Designing a minibinder for a cyclic-phosphate processing receiver domain

The target is a cyclic-phosphate processing Receiver domain-containing protein from Actinomycetes, possibly just one domain of it: MSFVLLVDDTRTFRDGREHVRARTSREALAALGGVRQYGHGQLWLDHDLGIVGGFVDSTLPILDELARAASDGEPYPFDLVIVHTSNPVGAATIMQVLERWGYPSRRVPSGDQLVDET

The starting design is an 80-residue minibinder: MSAREKLRRILEEALRRVDEEPDPESSQFLYGAIAEAFIELGTPRMAAYRKALEIASMPPEEFKEYAKRLFRRILRRVSQ

Predicted complex (target, then binder):
């Protein structure tokens, strides 16, 4: 069994797979520790995370932390980082950071495996 | 070191950190400590991590109160 972290403010997995869901960048930053305890896993990233406390939230702080850890020689041990945002500029930015820092990554179409949690 | 002694040390450190100003490393540490506490109580591993995030997302004073009670409960359990 591997750790699966979904970072998305409105969606969940269509197939109902077990995961931890972080709705904000703050939640995601705390939950990143889970992949170190598991030893491997997947990270699913959106770009836009809505409004939190009156401010626009995004996955940029998560990217900063992934980069910081890799630059320190201790990258988070994700087997794959999946980018599922429909924001094309956001997706390009995320993919560039992941590639630069050596995280295995893949972009998937928005809505392919995720559905709105209503 | 035994699994119980390791858990005891994790939770003692968690109690020291829970009242301090949060930083990213401490937030991840406390998240993991809460998950381990639920695992000790028999919660399946992924569910423990989901519950730990719910607790970590509480308002600060509610988080501190809940986390301290949980950590102290497990410490009493592993000390018997």
């Amino acid at each position: 069994m591997s750790f699966v972290l979904l970072v998305d403010d409105t969606r969940t997995f269509r197939d109902g797979r077990e995961h931890v869901r972080a709705r904000t960048s703050r939640e995601a930053l705390a939950a990143l520790g889970g992949v170190r305890q598991y030893g491997h896993g997947q990270l699913w990233l959106d770009h836009d995370l809505g409004i939190v406390g009156g401010f626009v939230d995004s996955t940029l702080p998560i990217l900063d932390e992934l980069a910081r850890a890799a630059s320190d020689g201790e990258p988070y041990p994700f087997d794959l980082v999946i980018v599922h945002t429909s924001n094309p500029v956001g997706a390009a930015t995320i993919m560039q950071v992941l590639e630069r820092w050596g995280y295995p990554s893949r972009r998937v179409p928005s809505g392919d495996q995720l559905v709105d949690e209503t | 070191m035994s699994a119980r002694e390791k858990l005891r040390r994790i939770l003692e450190e968690a109690l020291r950190r829970v009242d301090e100003e949060p930083d990213p490393e401490s937030s991840q540490f406390l998240y993991g400590a809460i998950a381990e506490a639920f695992i000790e109580l028999g919660t399946p591993r992924m569910a423990a991590y989901r519950k730990a995030l719910e607790i970590a997302s509480m308002p600060p004073e509610e988080f501190k109160e809940y986390a301290k009670r949980l950590f102290r409960r497990i410490l009493r359990r592993v000390s018997q």

The site centres on a helical stretch of the target, R26 to Y38, with strand residues V20 to A22 and loop residues including F3, E18, H19 and Y76. From its second helix, the binder sets Q28 and Y31 against target A30 and its neighbours. Its third helix supplies R45, M46, Y49, R50, L53 and S57. All structures and binding outcomes here are computed, and none has been measured. Each design is made from the current lead, initially the starting sequence, and compared with it.

1. Y31F/R50E is predicted to destabilize the complex greatly. Binder F31 still rests on target A30 and A31, and binder E50 on target H19 and V20, so the contacts explain little. Losing the hydroxyl could matter, as could putting a negative charge near target E18.

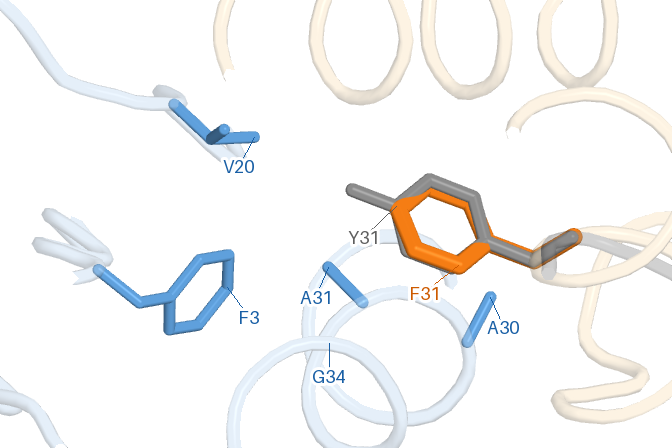
Y31F with target F3, V20, A30, A31 and G34; in close-ups the old side chain is gray, the new one orange and target residues blue. The close-ups each come from a single predicted structure, whose polar contacts are dashed; only those that persist from model to model count as bonds in the text.

2. With M46E/Y49E, the modelled interface deteriorates sharply, and the binder has no reliable placement. In the lead, binder M46 lies against target F3, E18 and H19, while binder Y49 covers target F3, G34, Q37 and Y38. Carboxylates probably suit this partly aromatic, partly acidic surface poorly.

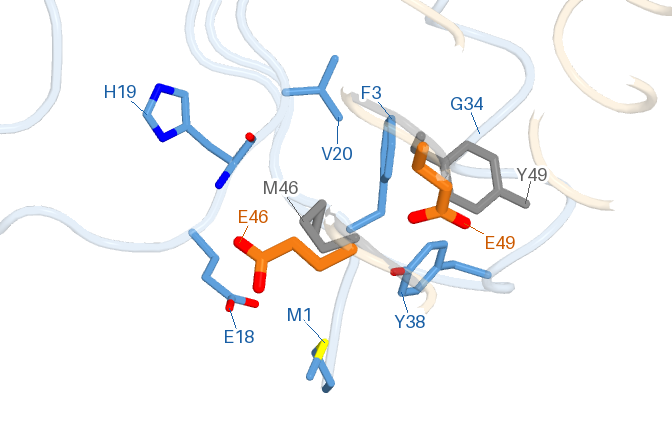
M46E/Y49E overlaid on the earlier pose, with target F3, E18, H19 and Y38.

3. E36Q/R50L is predicted to diminish binding severely, leaving the pose uncertain. Binder E36 only grazes target Q37 in the lead, whereas binder R50 lies along target H19 and V20. That makes the arginine the likelier loss, although the pair cannot be separated.

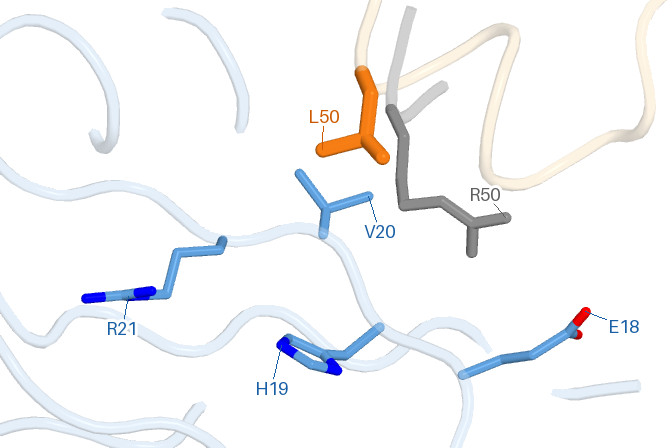
R50L with target E18, H19, V20 and R21.

4. Y49F/L53E brings a large deterioration of the modelled interface, with no dependable pose. Phenylalanine cannot make binder Y49's hydrogen bond to target Q37. Glutamate replaces binder L53, which sits among target V20, A22, E27 and A31, where an acid would plausibly be both partly buried and repelled.

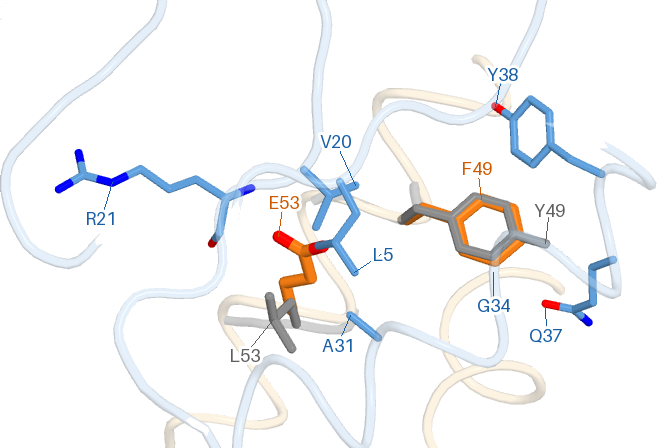
Y49F/L53E overlaid on the earlier pose, with target V20, A31, Q37 and Y38.

5. Y49F/S57Q is predicted to destabilize the complex, though less drastically. Binder F49 keeps the tyrosine's packing but loses the hydrogen bond to target Q37, and binder Q57 touches target E27 without serine's hydrogen bond. Since Y49F is shared with design 4, the heavier penalty there may come from L53E.

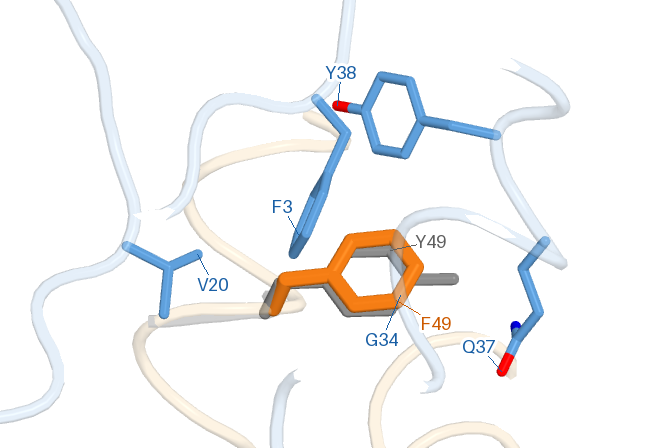
Y49F with target F3, G34, Q37 and Y38.

6. G32A is predicted to boost binding and becomes the current lead. Like the glycine, binder A32 only brushes target Q37. Binder Q28 gains contact with target L32 and binder Y31 with target G33, while binder R45 and Y49 lose their hydrogen bonds to target Q37. Alanine favours helices more than glycine does, so it may help by steadying the second helix.

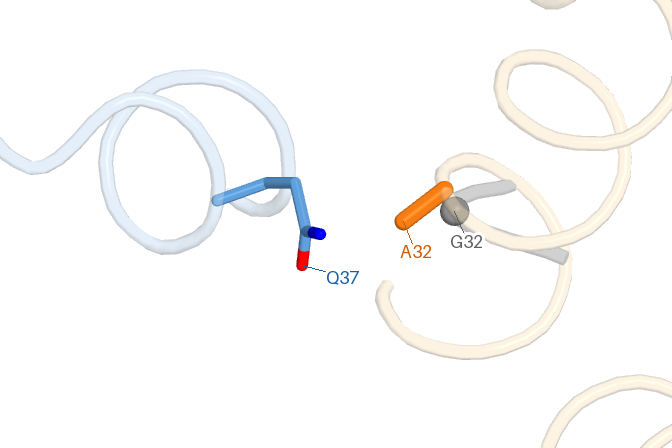
G32A beside target Q37.

7. The modelled interface deteriorates badly with R45F/R50S. Binder F45 adds target F3 to the arginine's contact with target Y38, but binder Y49 loses touch with that tyrosine. Binder S50 keeps the hydrogen bond that R50 makes to the target H19 backbone in this lead, yet no longer packs against target H19 or V20, probably being too short.

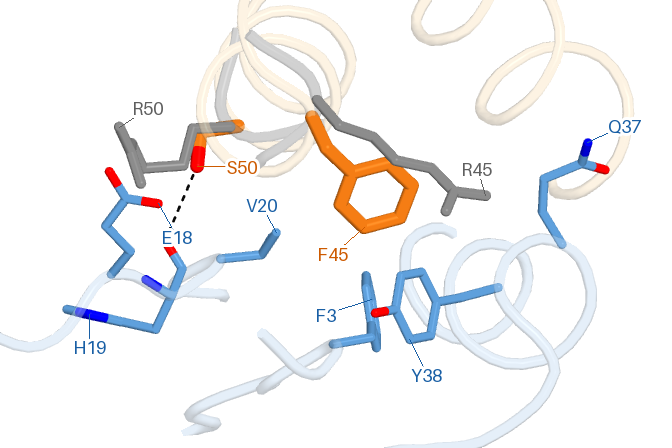
R45F/R50S with target F3, H19, V20 and Y38.

8. R45M/Y49K is predicted to diminish binding greatly, and no convincing pose emerges. Both positions face target Y38 in the lead. Lysine is probably a poor stand-in for the broad ring of binder Y49, while methionine removes the polar tip of binder R45.

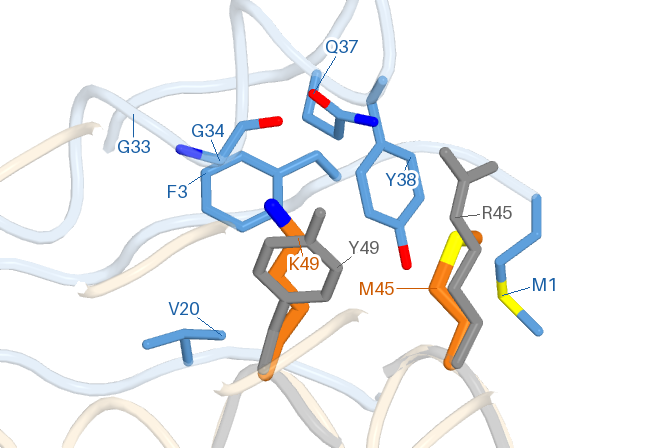
R45M/Y49K overlaid on the earlier pose, with target F3, G34, Q37 and Y38.

9. Y31R alone is predicted to destabilize the complex severely, leaving the binder's position unresolved. Binder Y31 lies over target A30, A31 and G33. Such small residues make a shallow, nonpolar patch, which likely suits a flat ring better than a flexible, charged chain.

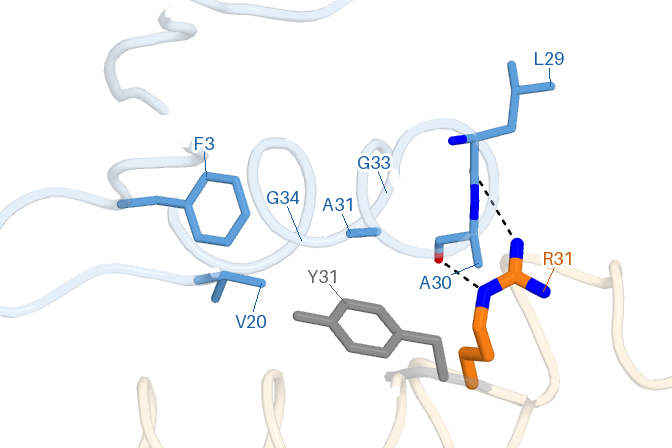
Y31R with target A30, A31, G33 and G34.

10. For Q28N/R45F, the modelled interface deteriorates steeply. The shorter binder N28 keeps glutamine's hydrogen bond to target Y76 but loses the one to the target L29 backbone. Binder F45 stays on target Y38, and binder Y49 again loses that contact. New salt bridges, from binder D23 to target R26 and binder R50 to target E18, do not compensate.

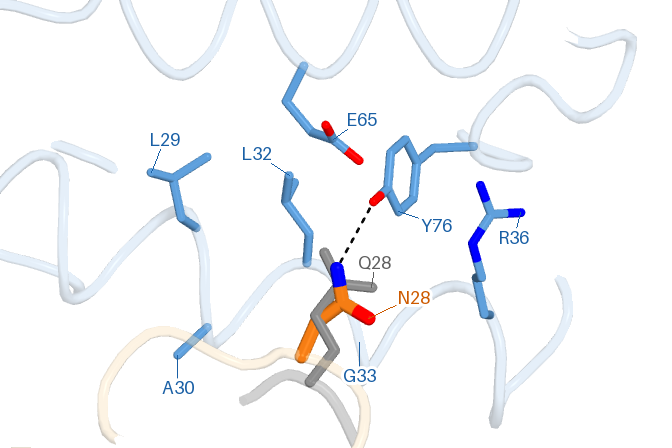
Q28N with target L29, A30, L32, G33 and Y76.

11. R45V is predicted to diminish binding sharply and yields no trustworthy pose. Binder R45 leans on target Y38 in the lead. Valine may be too short to do so, and it is nonpolar and less favourable in a helix.

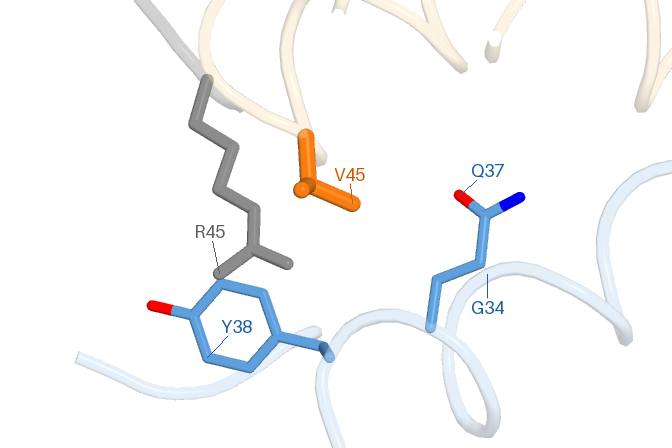
R45V with target G34, Q37 and Y38.

12. Y31L/L53I causes a large predicted destabilization, with the pose in doubt. Leucine takes away the binder's ring over target A30, A31 and G33, and isoleucine changes the shape presented to target V20 and A22. Both are hydrophobic, so hydrophobicity alone seems insufficient at one or both positions.

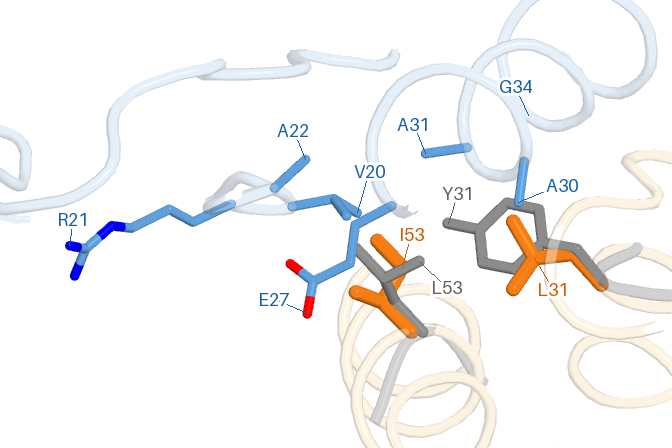
Y31L/L53I overlaid on the earlier pose, with target V20, A22, A30 and A31.

13. With Q28H, the modelled interface deteriorates greatly. Binder H28 retains the hydrogen bond to the target L29 backbone, but loses the one to target Y76 and the contact with target L32. A rigid ring may fit awkwardly here, though these modest changes hardly explain so large an effect.

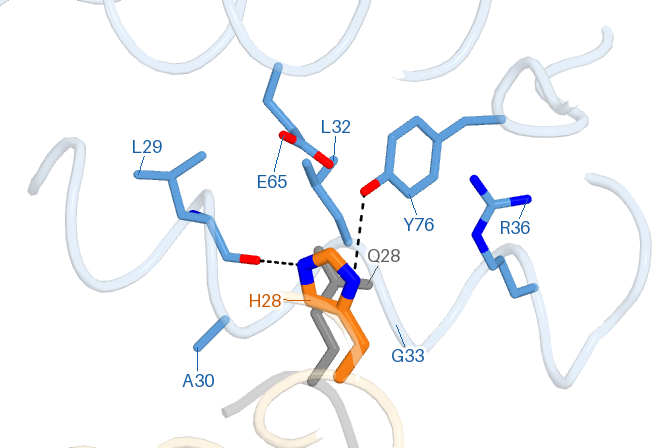
Q28H with target L29, L32, G33 and Y76.

14. V18I/Q28S is predicted to stabilize the complex and takes over as the current lead. Binder position 18 has no lasting target contact before or after. Binder S28 gives up both of glutamine's hydrogen bonds and touches only target L32, so those bonds appear dispensable. Binder D23 and E25 gain salt bridges to target R26, and binder R45 regains its hydrogen bond to the target Q37 backbone. A smaller residue at 28 may let the binder settle differently, but isoleucine could also contribute through the fold.

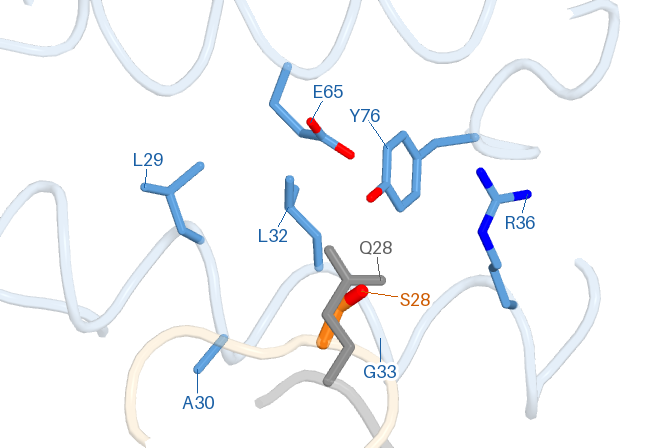
Q28S with target L29, A30, L32 and Y76.

15. E25R/Y31R is predicted to diminish binding severely, with no reliable placement. Binder R25 puts a like charge where glutamate pairs with target R26. However, removing the ring from target A30 and A31 was already very costly in design 9, so the price of the charge reversal is unknown.

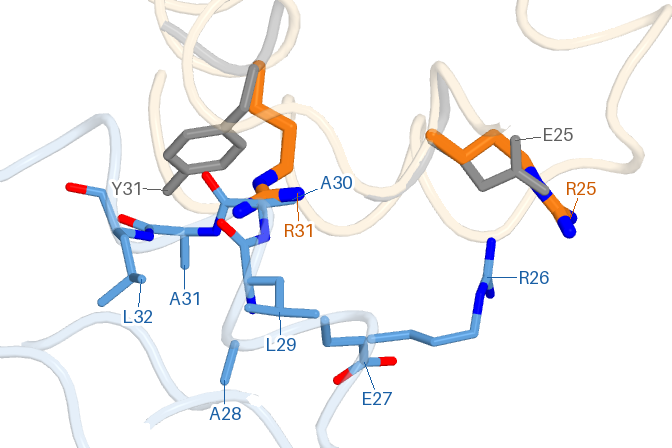
E25R/Y31R overlaid on the earlier pose, with target R26, A30 and A31.

16. R45H leaves the modelled interface essentially unchanged, and the lead keeps its arginine. Binder H45 loses the hydrogen bond to the target Q37 backbone, but stays on target Y38 and reaches target M1. Set beside the valine and phenylalanine designs, this suggests that a sizeable polar side chain serves here.

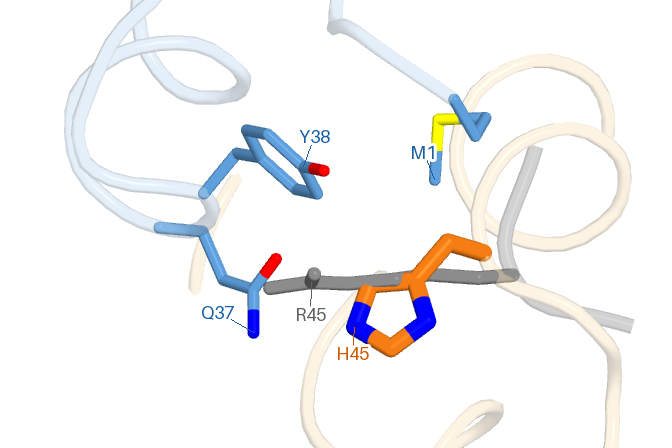
R45H with target M1, Q37 and Y38.

17. A35V/P60E is predicted to boost binding and becomes the current lead. Binder V35 reaches target Q37, which alanine does not. Binder position 60 makes no persistent target contact either way, so glutamate may act on the fourth helix itself. Binder S28 gains a hydrogen bond to target Y76 and binder S26 meets target L29, while binder R45 loses its bond to the target Q37 backbone. Neither substitution can be credited alone.

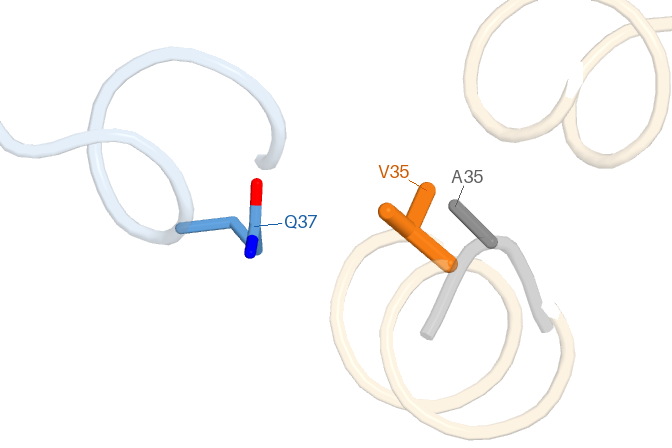
A35V beside target Q37.

The best design overall carries V18I/Q28S/G32A/A35V/P60E. It is predicted to bind far better than the start, with a confidently modelled interface: MSAREKLRRILEEALRRIDEEPDPESSSFLYAAIVEAFIELGTPRMAAYRKALEIASMPEEEFKEYAKRLFRRILRRVSQ

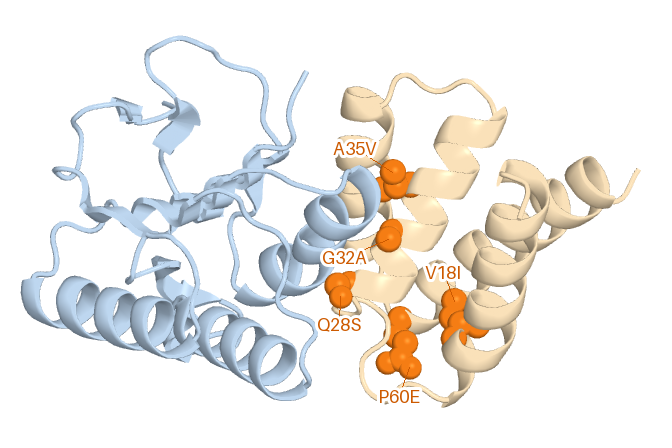
The final complex, with the target pale blue, the binder pale orange and side chains that differ from the start as orange spheres.

The predictions favor keeping the binder's aromatic core: Y31 over target A30, A31, G33 and G34, and Y49 against target F3, V20 and G34, hydrogen bonding to target Q37. Around it, they favor arginine or histidine at binder 45 beside target Y38. Binder M46 near target E18 and H19, R50 at the target H19 backbone and L53 by target E27 are best retained, although these and Y49 are only ever changed in pairs.

Along the binder's second helix, the favored side chains are compact: serine at 28 by target L32 and Y76, alanine at 32, and valine at 35 by target Q37. Acidic binder D23 and E25 complement target R26. The clearest substitutions to avoid are Y31R, R45V and Q28H, and the paired designs also argue against charge at binder 49 and acids at 46, 50 or 53.